Biochemist: The target is bacterial DNA primase: MVEMTMQVPDKLAQRLRPMSPWLATVLELSLVRFKTPAVQTASEIIDFLSTGPSLSDVAAYTVSERAQERLRRLLALNEAGMLSSEEQAELDEIEQIEHIMTLLKAQARKQSAGEANE

The starting nanobody is: EVQLLESGGGEVQPGGSLRLSCAASGFTISRYYMSWYRQAPGKQREWVSTIYADGSTDYAESVKGRFTISRDNAKNTLYLQMSSLRAEDTAVYYCAAGFELLVPIGQPEYWGQGTLVTVKP

In silico complex, binder last:
């Protein structure tokens, strides 16, 4: 764990403040450098985190119905051996998102348990 | 096709031990949350334990210290080591899995058929 400090314009600071507890995750998602439609799933997660959700909201979060339908289709095509190379790349990027979100939700559940003791 | 197949159930004396296995196919278990549930006759299905993608674990209070969830990624298999078994542990045990982006932990999408554990009175 390291501390990083930076100066930002006032307008940017206002945009970042609500997502402050989740900013590291937003940056991780941005750094994946998406090249497929998986960027749409990453974008909706970033939108969610930018609203300043509670720890329990984050722990229970799932993506939109549209994103779920797309992911289920990619998984079904993968099971059938019918993924194109483009669809394989998309599924690979979705799995990176899955990994990032799994770690975030695990942290949120642990922090929620600690707060309940207050 | 995602499939979960439990095994290892059987009859055991109080104080005894069993290890349940859940062989997974159609996905890589290390990227998913994996859970055990159980259902005693006439009762609602209850959560027993979860292992998360990062390897961390969680347990129901009724089984803490007696049950251990684990996985073998090379065999794509989930385990539940049960020890100090009691009559109230008698149930059909179910393996379950989910993908965090699709479903919350409490609502796993994929389920096995179940394996019966009977602890004799």
């Amino acid at each position: 764990m390291v501390e990083m400090t930076m100066q930002v314009p006032d307008k940017l600071a206002q945009r970042l403040r609500p997502m402050s507890p989740w900013l590291a995750t937003v940056l991780e998602l941005s750094l994946v450098r998406f090249k497929t439609p998986a960027v749409q799933t990453a974008s909706e997660i970033i939108d969610f985190l930018s609203t300043g959700p509670s720890l329990s909201d984050v722990a229970a979060y799932t993506v939109s119905e549209r994103a779920q339908e797309r992911l289920r289709r990619l998984l079904a095509l993968n099971e059938a051996g019918m993924l194109s190379s483009e669809e394989q790349a998309e599924l690979d990027e979705i799995e990176q998102i899955e990994h990032i979100m799994t770690l975030l939700k695990a942290q949120a559940r642990k922090q929620s348990a600690g707060e309940a003791n207050e | 096709e995602v499939q979960l197949l439990e095994s290892g159930g059987g009859e055991v004396q109080p104080g005894g031990s069993l290890r349940l296995s859940c062989a997974a196919s159609g996905f890589t278990i290390s990227r998913y949350y994996m859970s055990w549930y159980r259902q005693a006759p006439g009762k609602q299905r209850e959560w027993v334990s979860t292992i998360y993608a990062d390897g961390s674990t969680d347990y129901a209070e009724s089984v803490k210290g007696r049950f251990t969830i684990s996985r073998d990624n090379a065999k794509n298999t989930l385990y539940l080591q049960m020890s100090s078994l009691r009559a109230e542990d008698t149930a059909v045990y179910y393996c379950a899995a989910g993908f965090e982006l699709l479903v919350p932990i409490g609502q796993p999408e994929y389920w096995g058929q179940g394996t019966l554990v009977t602890v004799k009175p």

Structural biologist: All structures and binding changes here are computed predictions, not measurements.

Biochemist: The first mutant is L102V/Q107R. In the binder's CDR3, L102 rests against target Q68, L71 and R72, while Q107 has no steady partner. Is affinity enhanced over the starting design?

Structural biologist: No, predicted affinity is diminished. No reliable pose emerges, so I can only suggest that the shorter valine reaches that helix poorly.

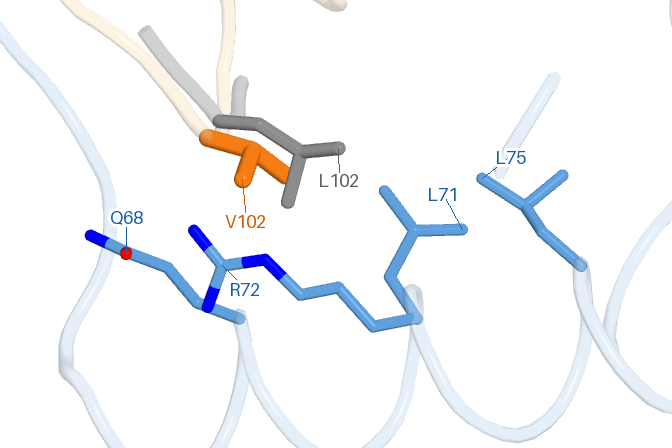
L102V beside target Q68, L71 and R72, with the old side chain gray, the new orange and target residues blue. Each close-up shows one of several predicted models, with close polar atoms joined by dashes; the text counts only contacts that most of the models share.

Biochemist: Binder Y52, in CDR2, lacks a steady contact, and F99, in CDR3, meets target L71 and E98. Does Y52F/F99L sacrifice binding strength?

Structural biologist: No, modelled strength is preserved, and the starting design remains the current lead. F52 reaches target R109, while L99 keeps both partners and adds L75. A ring seems optional at 99.

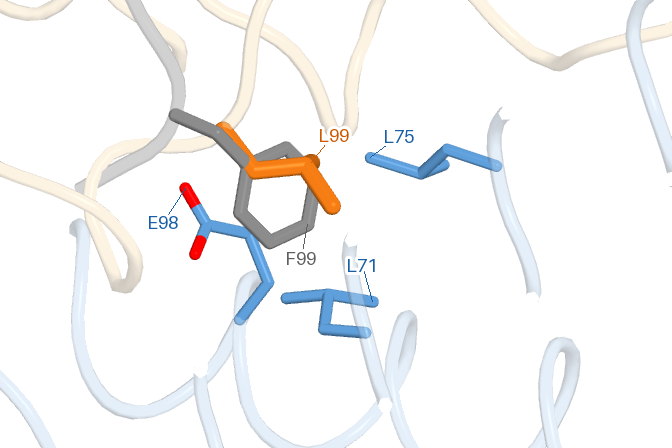
F99L among target L71, L75 and E98.

Biochemist: D54Y/L102E alters a CDR2 aspartate grazing target L103 and the leucine against target Q68, L71 and R72. Would it help or hurt?

Structural biologist: Hurt, badly, in the prediction. There is no dependable pose, though a charge beside nonpolar target L71 could be costly.

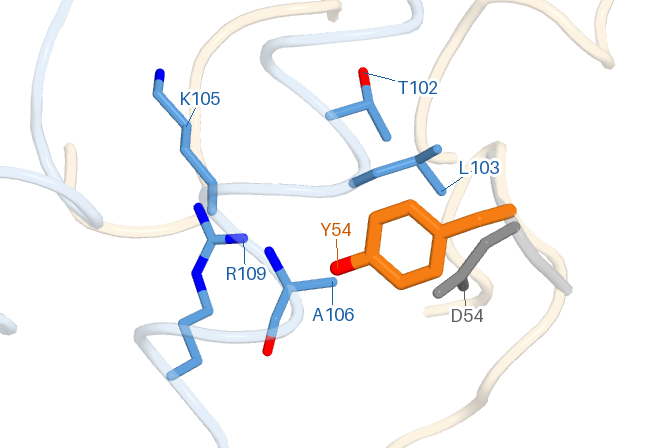
D54Y overlaid on the earlier pose, near target T102, L103 and A106.

Biochemist: In CDR3, E100 forms salt bridges with target K105 and R109, and P104 touches target T62. How does E100R/P104I rate?

Structural biologist: It hurts predicted binding. The pose is uncertain, but arginine may repel the positive residues that glutamate attracts.

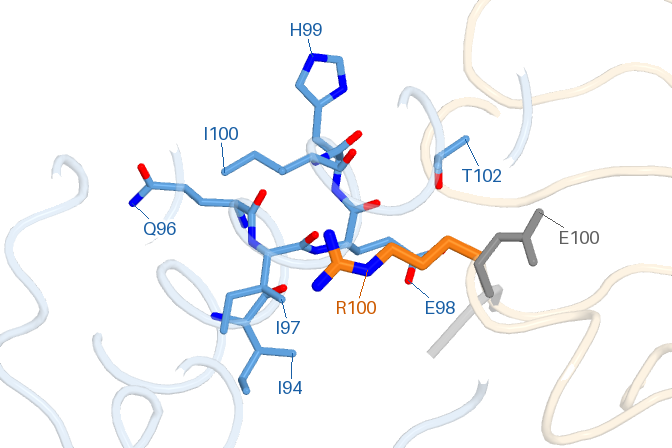
E100R overlaid on the earlier pose, near target E98 and T102.

Biochemist: In CDR1, F27 has no stable contact, and R31 makes a salt bridge with target E95. Does F27L/R31K enhance affinity?

Structural biologist: Yes, predicted affinity is greatly enhanced, making this the current lead. K31 keeps the bridge and adds target N78 and L91, while L27 brushes target E79. Binder T28 and the V103 backbone gain hydrogen bonds to target E79 and K105, respectively. CDR1 probably seats better, though neither replacement can take sole credit.

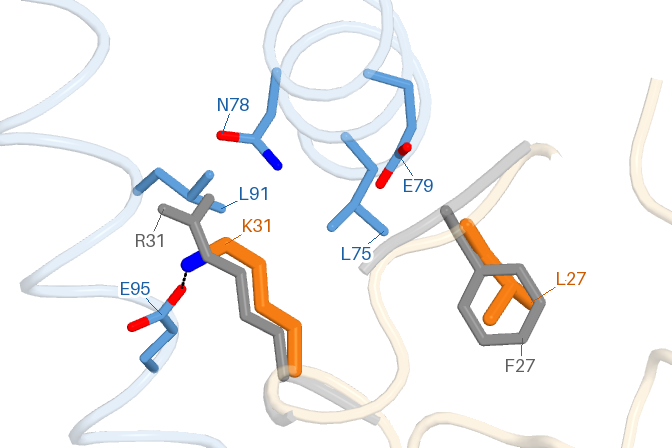
F27L/R31K near target N78, E79, L91 and E95, with the old binder overlaid on the new pose.

Biochemist: Binder E100 pairs with target K105. Binder I105 shares a backbone hydrogen bond with target A59 and lies against K105 and R109. Does E100K/I105L sacrifice strength?

Structural biologist: Yes, a great deal of computed strength. The salt bridge and the A59 bond both vanish. Lysine facing lysine is probably unfavorable, although L105 may share the blame.

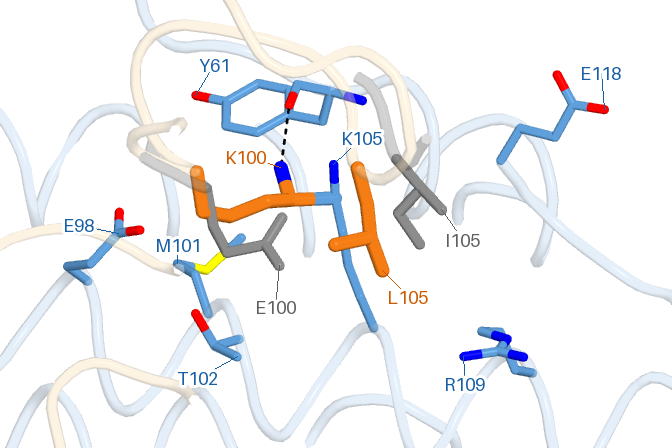
E100K/I105L near target E98, K105 and R109.

Biochemist: L27F/I105P reverts the leucine grazing target E79 and replaces the isoleucine bonded to target A59. Would that help or hurt?

Structural biologist: It is predicted to hurt. Neither new residue holds a contact, the binder shifts, and its T28 loses target E79. Proline lacks an amide hydrogen, which could explain the missing backbone bond.

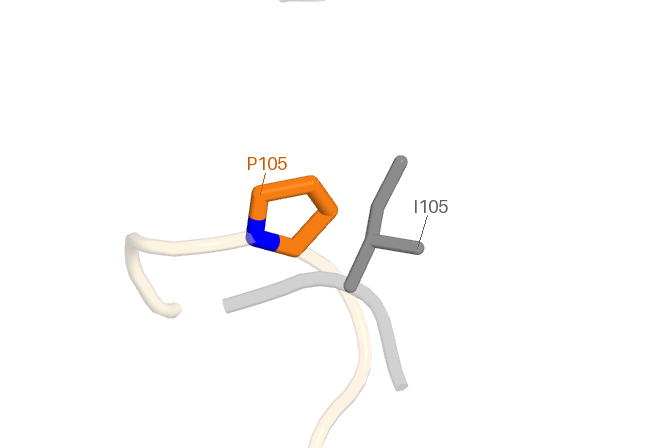
I105P, with the old binder overlaid on the new pose and no target residue near enough to draw.

Biochemist: Binder F99 touches target L71, I94 and E98. Binder L101 nestles among target V63, L71, I97, E98 and M101, with backbone bonds to V63 and E98. How would you rate F99R/L101Y?

Structural biologist: It severely hurts modelled binding. R99 bridges to target E95 and E98, and Y101 bonds to target T41, but the pose moves and both backbone bonds disappear. Tyrosine may be too bulky for that pocket.

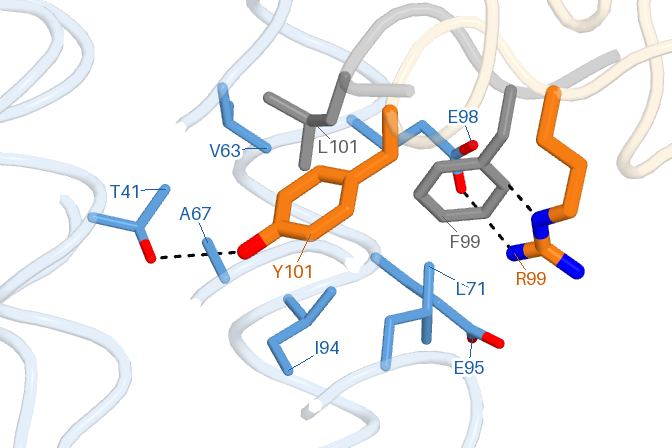
F99R/L101Y among target T41, V63, E95 and E98.

Biochemist: F99Y/L102Y changes two binder residues that flank target L71. Is affinity enhanced over the current lead?

Structural biologist: No, sharply diminished in the prediction. Y99 hydrogen-bonds to target E95, while Y102 leaves target Q68 and R72 for V63, A67 and I94. CDR1 loses contacts as the binder shifts, perhaps to accommodate the added bulk.

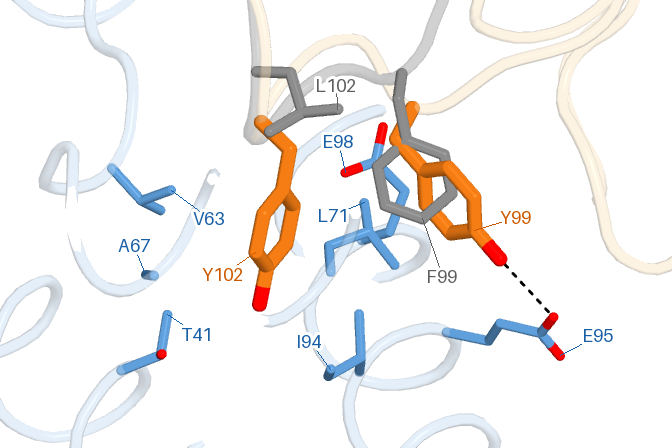
F99Y/L102Y among target V63, A67, L71 and E95.

Biochemist: G26, in CDR1, skims target E79, and the backbone of V103, in CDR3, bonds to target K105. Does G26K/V103E cost strength?

Structural biologist: Yes, predicted strength falls. K26 finds no steady partner, and E103 only grazes target T62 and R72. The shifted pose loses hydrogen bonds to target K105 and E79, a plausible cause.

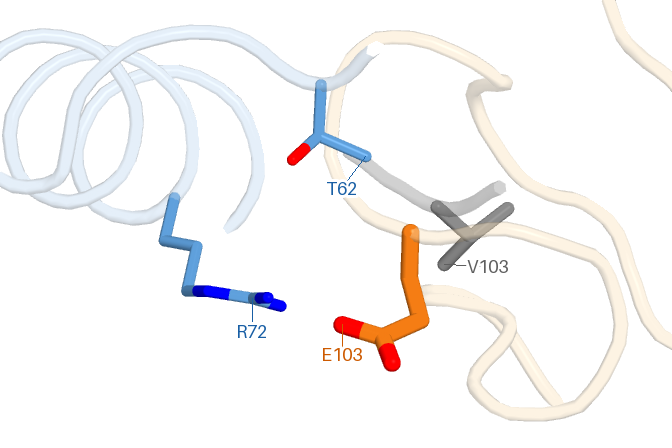
V103E near target T62 and R72.

Biochemist: Binder D54 now hydrogen-bonds to target H99, and binder F99 still meets target L71, I94 and E98. Would D54F/F99Y help or hurt?

Structural biologist: Help, by the prediction, and it becomes the current lead. F54 lies against target H99, T102 and L103, and Y99 against target L71, L75 and E98. The broader nonpolar contact at 54 may outweigh binder K31 losing target N78 and L91, but neither replacement is isolated.

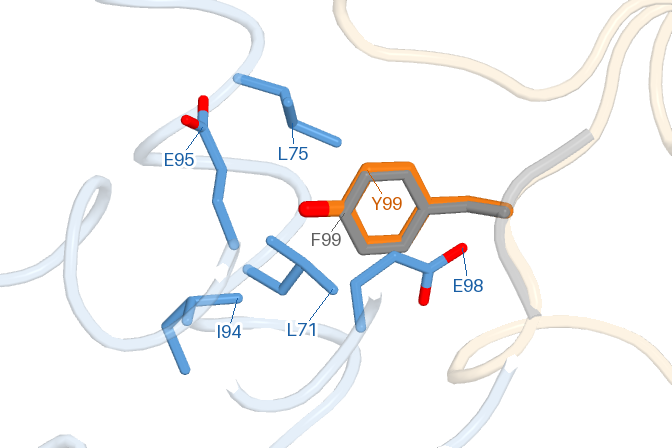
F99Y among target L71, L75 and E98.

Biochemist: A53, in CDR2, has no regular partner, while binder I105 holds target A59, K105 and R109. Is A53P/I105P helpful, harmful or neutral?

Structural biologist: Very harmful to computed binding. P105 keeps those neighbors but loses the backbone bond to A59, and binder V103 loses its bond to target K105. Packing apparently cannot replace those bonds, though P53 might also strain CDR2.

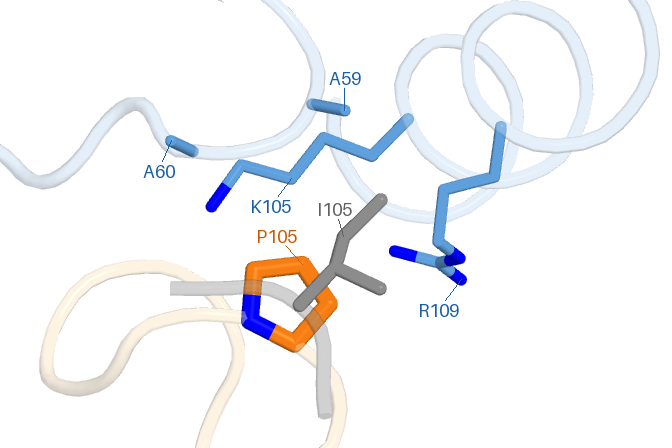
I105P beside target A59, A60, K105 and R109.

Biochemist: Binder Y99 contacts target L71, L75 and E98, and V103 has its backbone bond to target K105. Does Y99M/V103N show enhanced affinity?

Structural biologist: Yes, predicted affinity is enhanced, so this is now the current lead. M99 keeps L71 and E98, and N103 keeps the bond. Binder T28, K31 and E100 gain target N78, L75 and M101, respectively. The pair may let the loops settle more snugly.

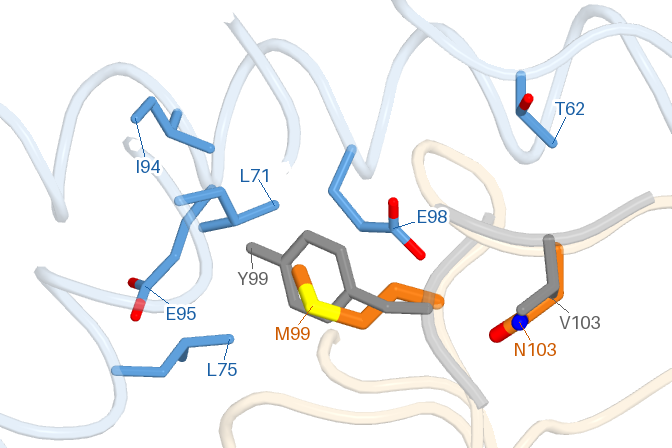
Y99M/V103N near target T62, L71 and E98.

Biochemist: G26Q/L101I changes the glycine skimming target E79 and the leucine in the pocket by target V63. Does it sacrifice strength?

Structural biologist: No, expected strength is preserved, and the current lead stays. Q26 still only skims E79. I101 loses packing against target E98 and M101 but retains both backbone bonds, suggesting that a similarly sized aliphatic residue suffices.

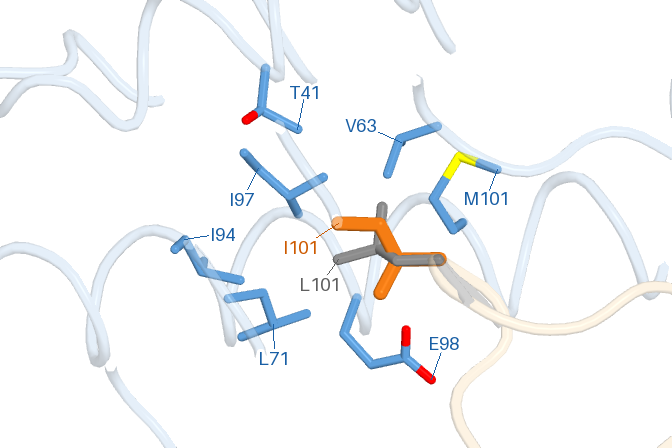
L101I among target V63, L71, I97 and M101.

Biochemist: G26N/E100L replaces that same glycine and the glutamate paired with target K105. Would it help or hurt?

Structural biologist: It hurts the modelled interaction. N26 remains peripheral. L100 keeps the packing but loses the salt bridge and backbone bond to K105, so the negative charge probably matters.

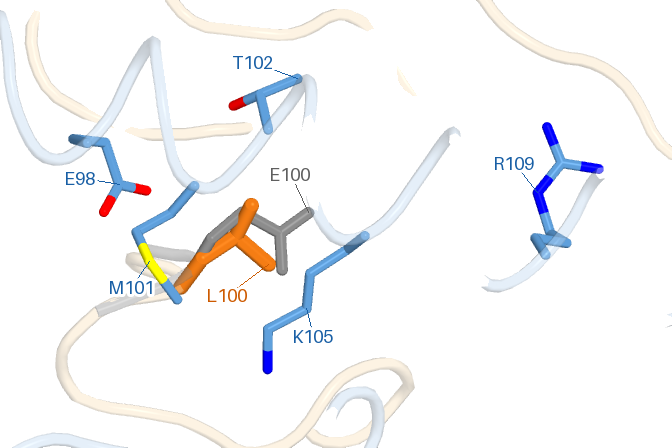
E100L near target E98, T102 and K105.

Biochemist: At the end of CDR3, E109 forms a salt bridge with target R72, which Y110 lightly touches. How does E109H/Y110A rate?

Structural biologist: It hurts greatly in the prediction. Neither new residue keeps a contact. The lost bridge is a likely cause, though the tyrosine might also support the loop.

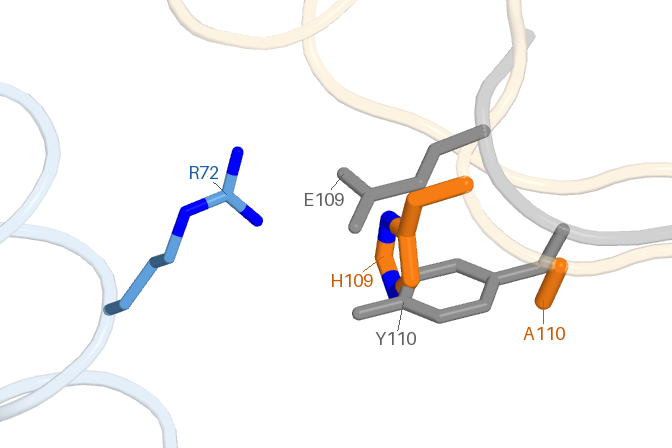
E109H/Y110A near target R72.

Biochemist: Binder T28 hydrogen-bonds to target N78 and E79, and L102 rests on target Q68, L71 and R72. Does T28K/L102Y enhance affinity?

Structural biologist: No, computed affinity is diminished. Y102 keeps those partners, but K28 merely leans on E79, and binder L101 loses packing against target V63. An opposite charge seems a poor substitute for threonine's hydrogen bonds, and tyrosine may disturb its neighbor.

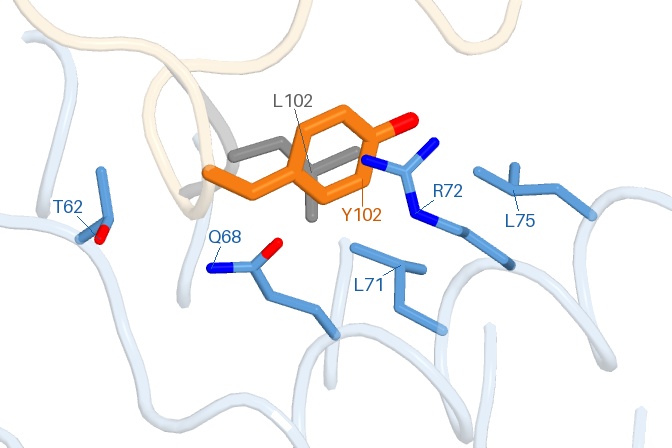
L102Y beside target Q68, L71 and R72.

Biochemist: Which design is best overall?

Structural biologist: The one carrying F27L/R31K/D54F/F99M/V103N, predicted to bind far better than the start: EVQLLESGGGEVQPGGSLRLSCAASGLTISKYYMSWYRQAPGKQREWVSTIYAFGSTDYAESVKGRFTISRDNAKNTLYLQMSSLRAEDTAVYYCAAGMELLNPIGQPEYWGQGTLVTVKP

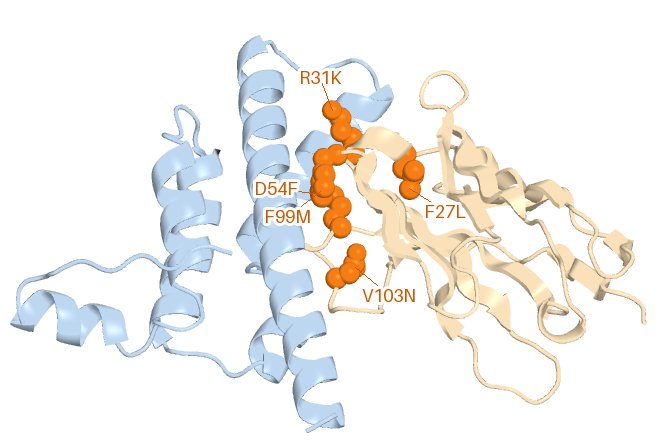
The final complex, with the target pale blue, the binder pale orange and side chains differing from the start as orange spheres.

Biochemist: What does this target want from a binder?

Structural biologist: The predictions favor a CDR3 with medium-sized aliphatic residues at 101 and 102, around target L71, and backbone bonds from binder 101, 103 and 105 to target V63, K105 and A59, respectively. They favor glutamates at binder 100 and 109, facing target K105 and R72, while binder 99 accepts several uncharged, largely hydrophobic side chains.

Around that core, the preferred design has threonine at 28 bonding to target N78 and E79, lysine at 31 pairing with target E95, and phenylalanine at 54 against target H99 and T102.

Because the replacements come in pairs, individual effects remain inferences. Still, the predictions argue against losing either binder glutamate, putting proline at 105 or tyrosine at 101, or exchanging leucine 102 for valine, glutamate or tyrosine.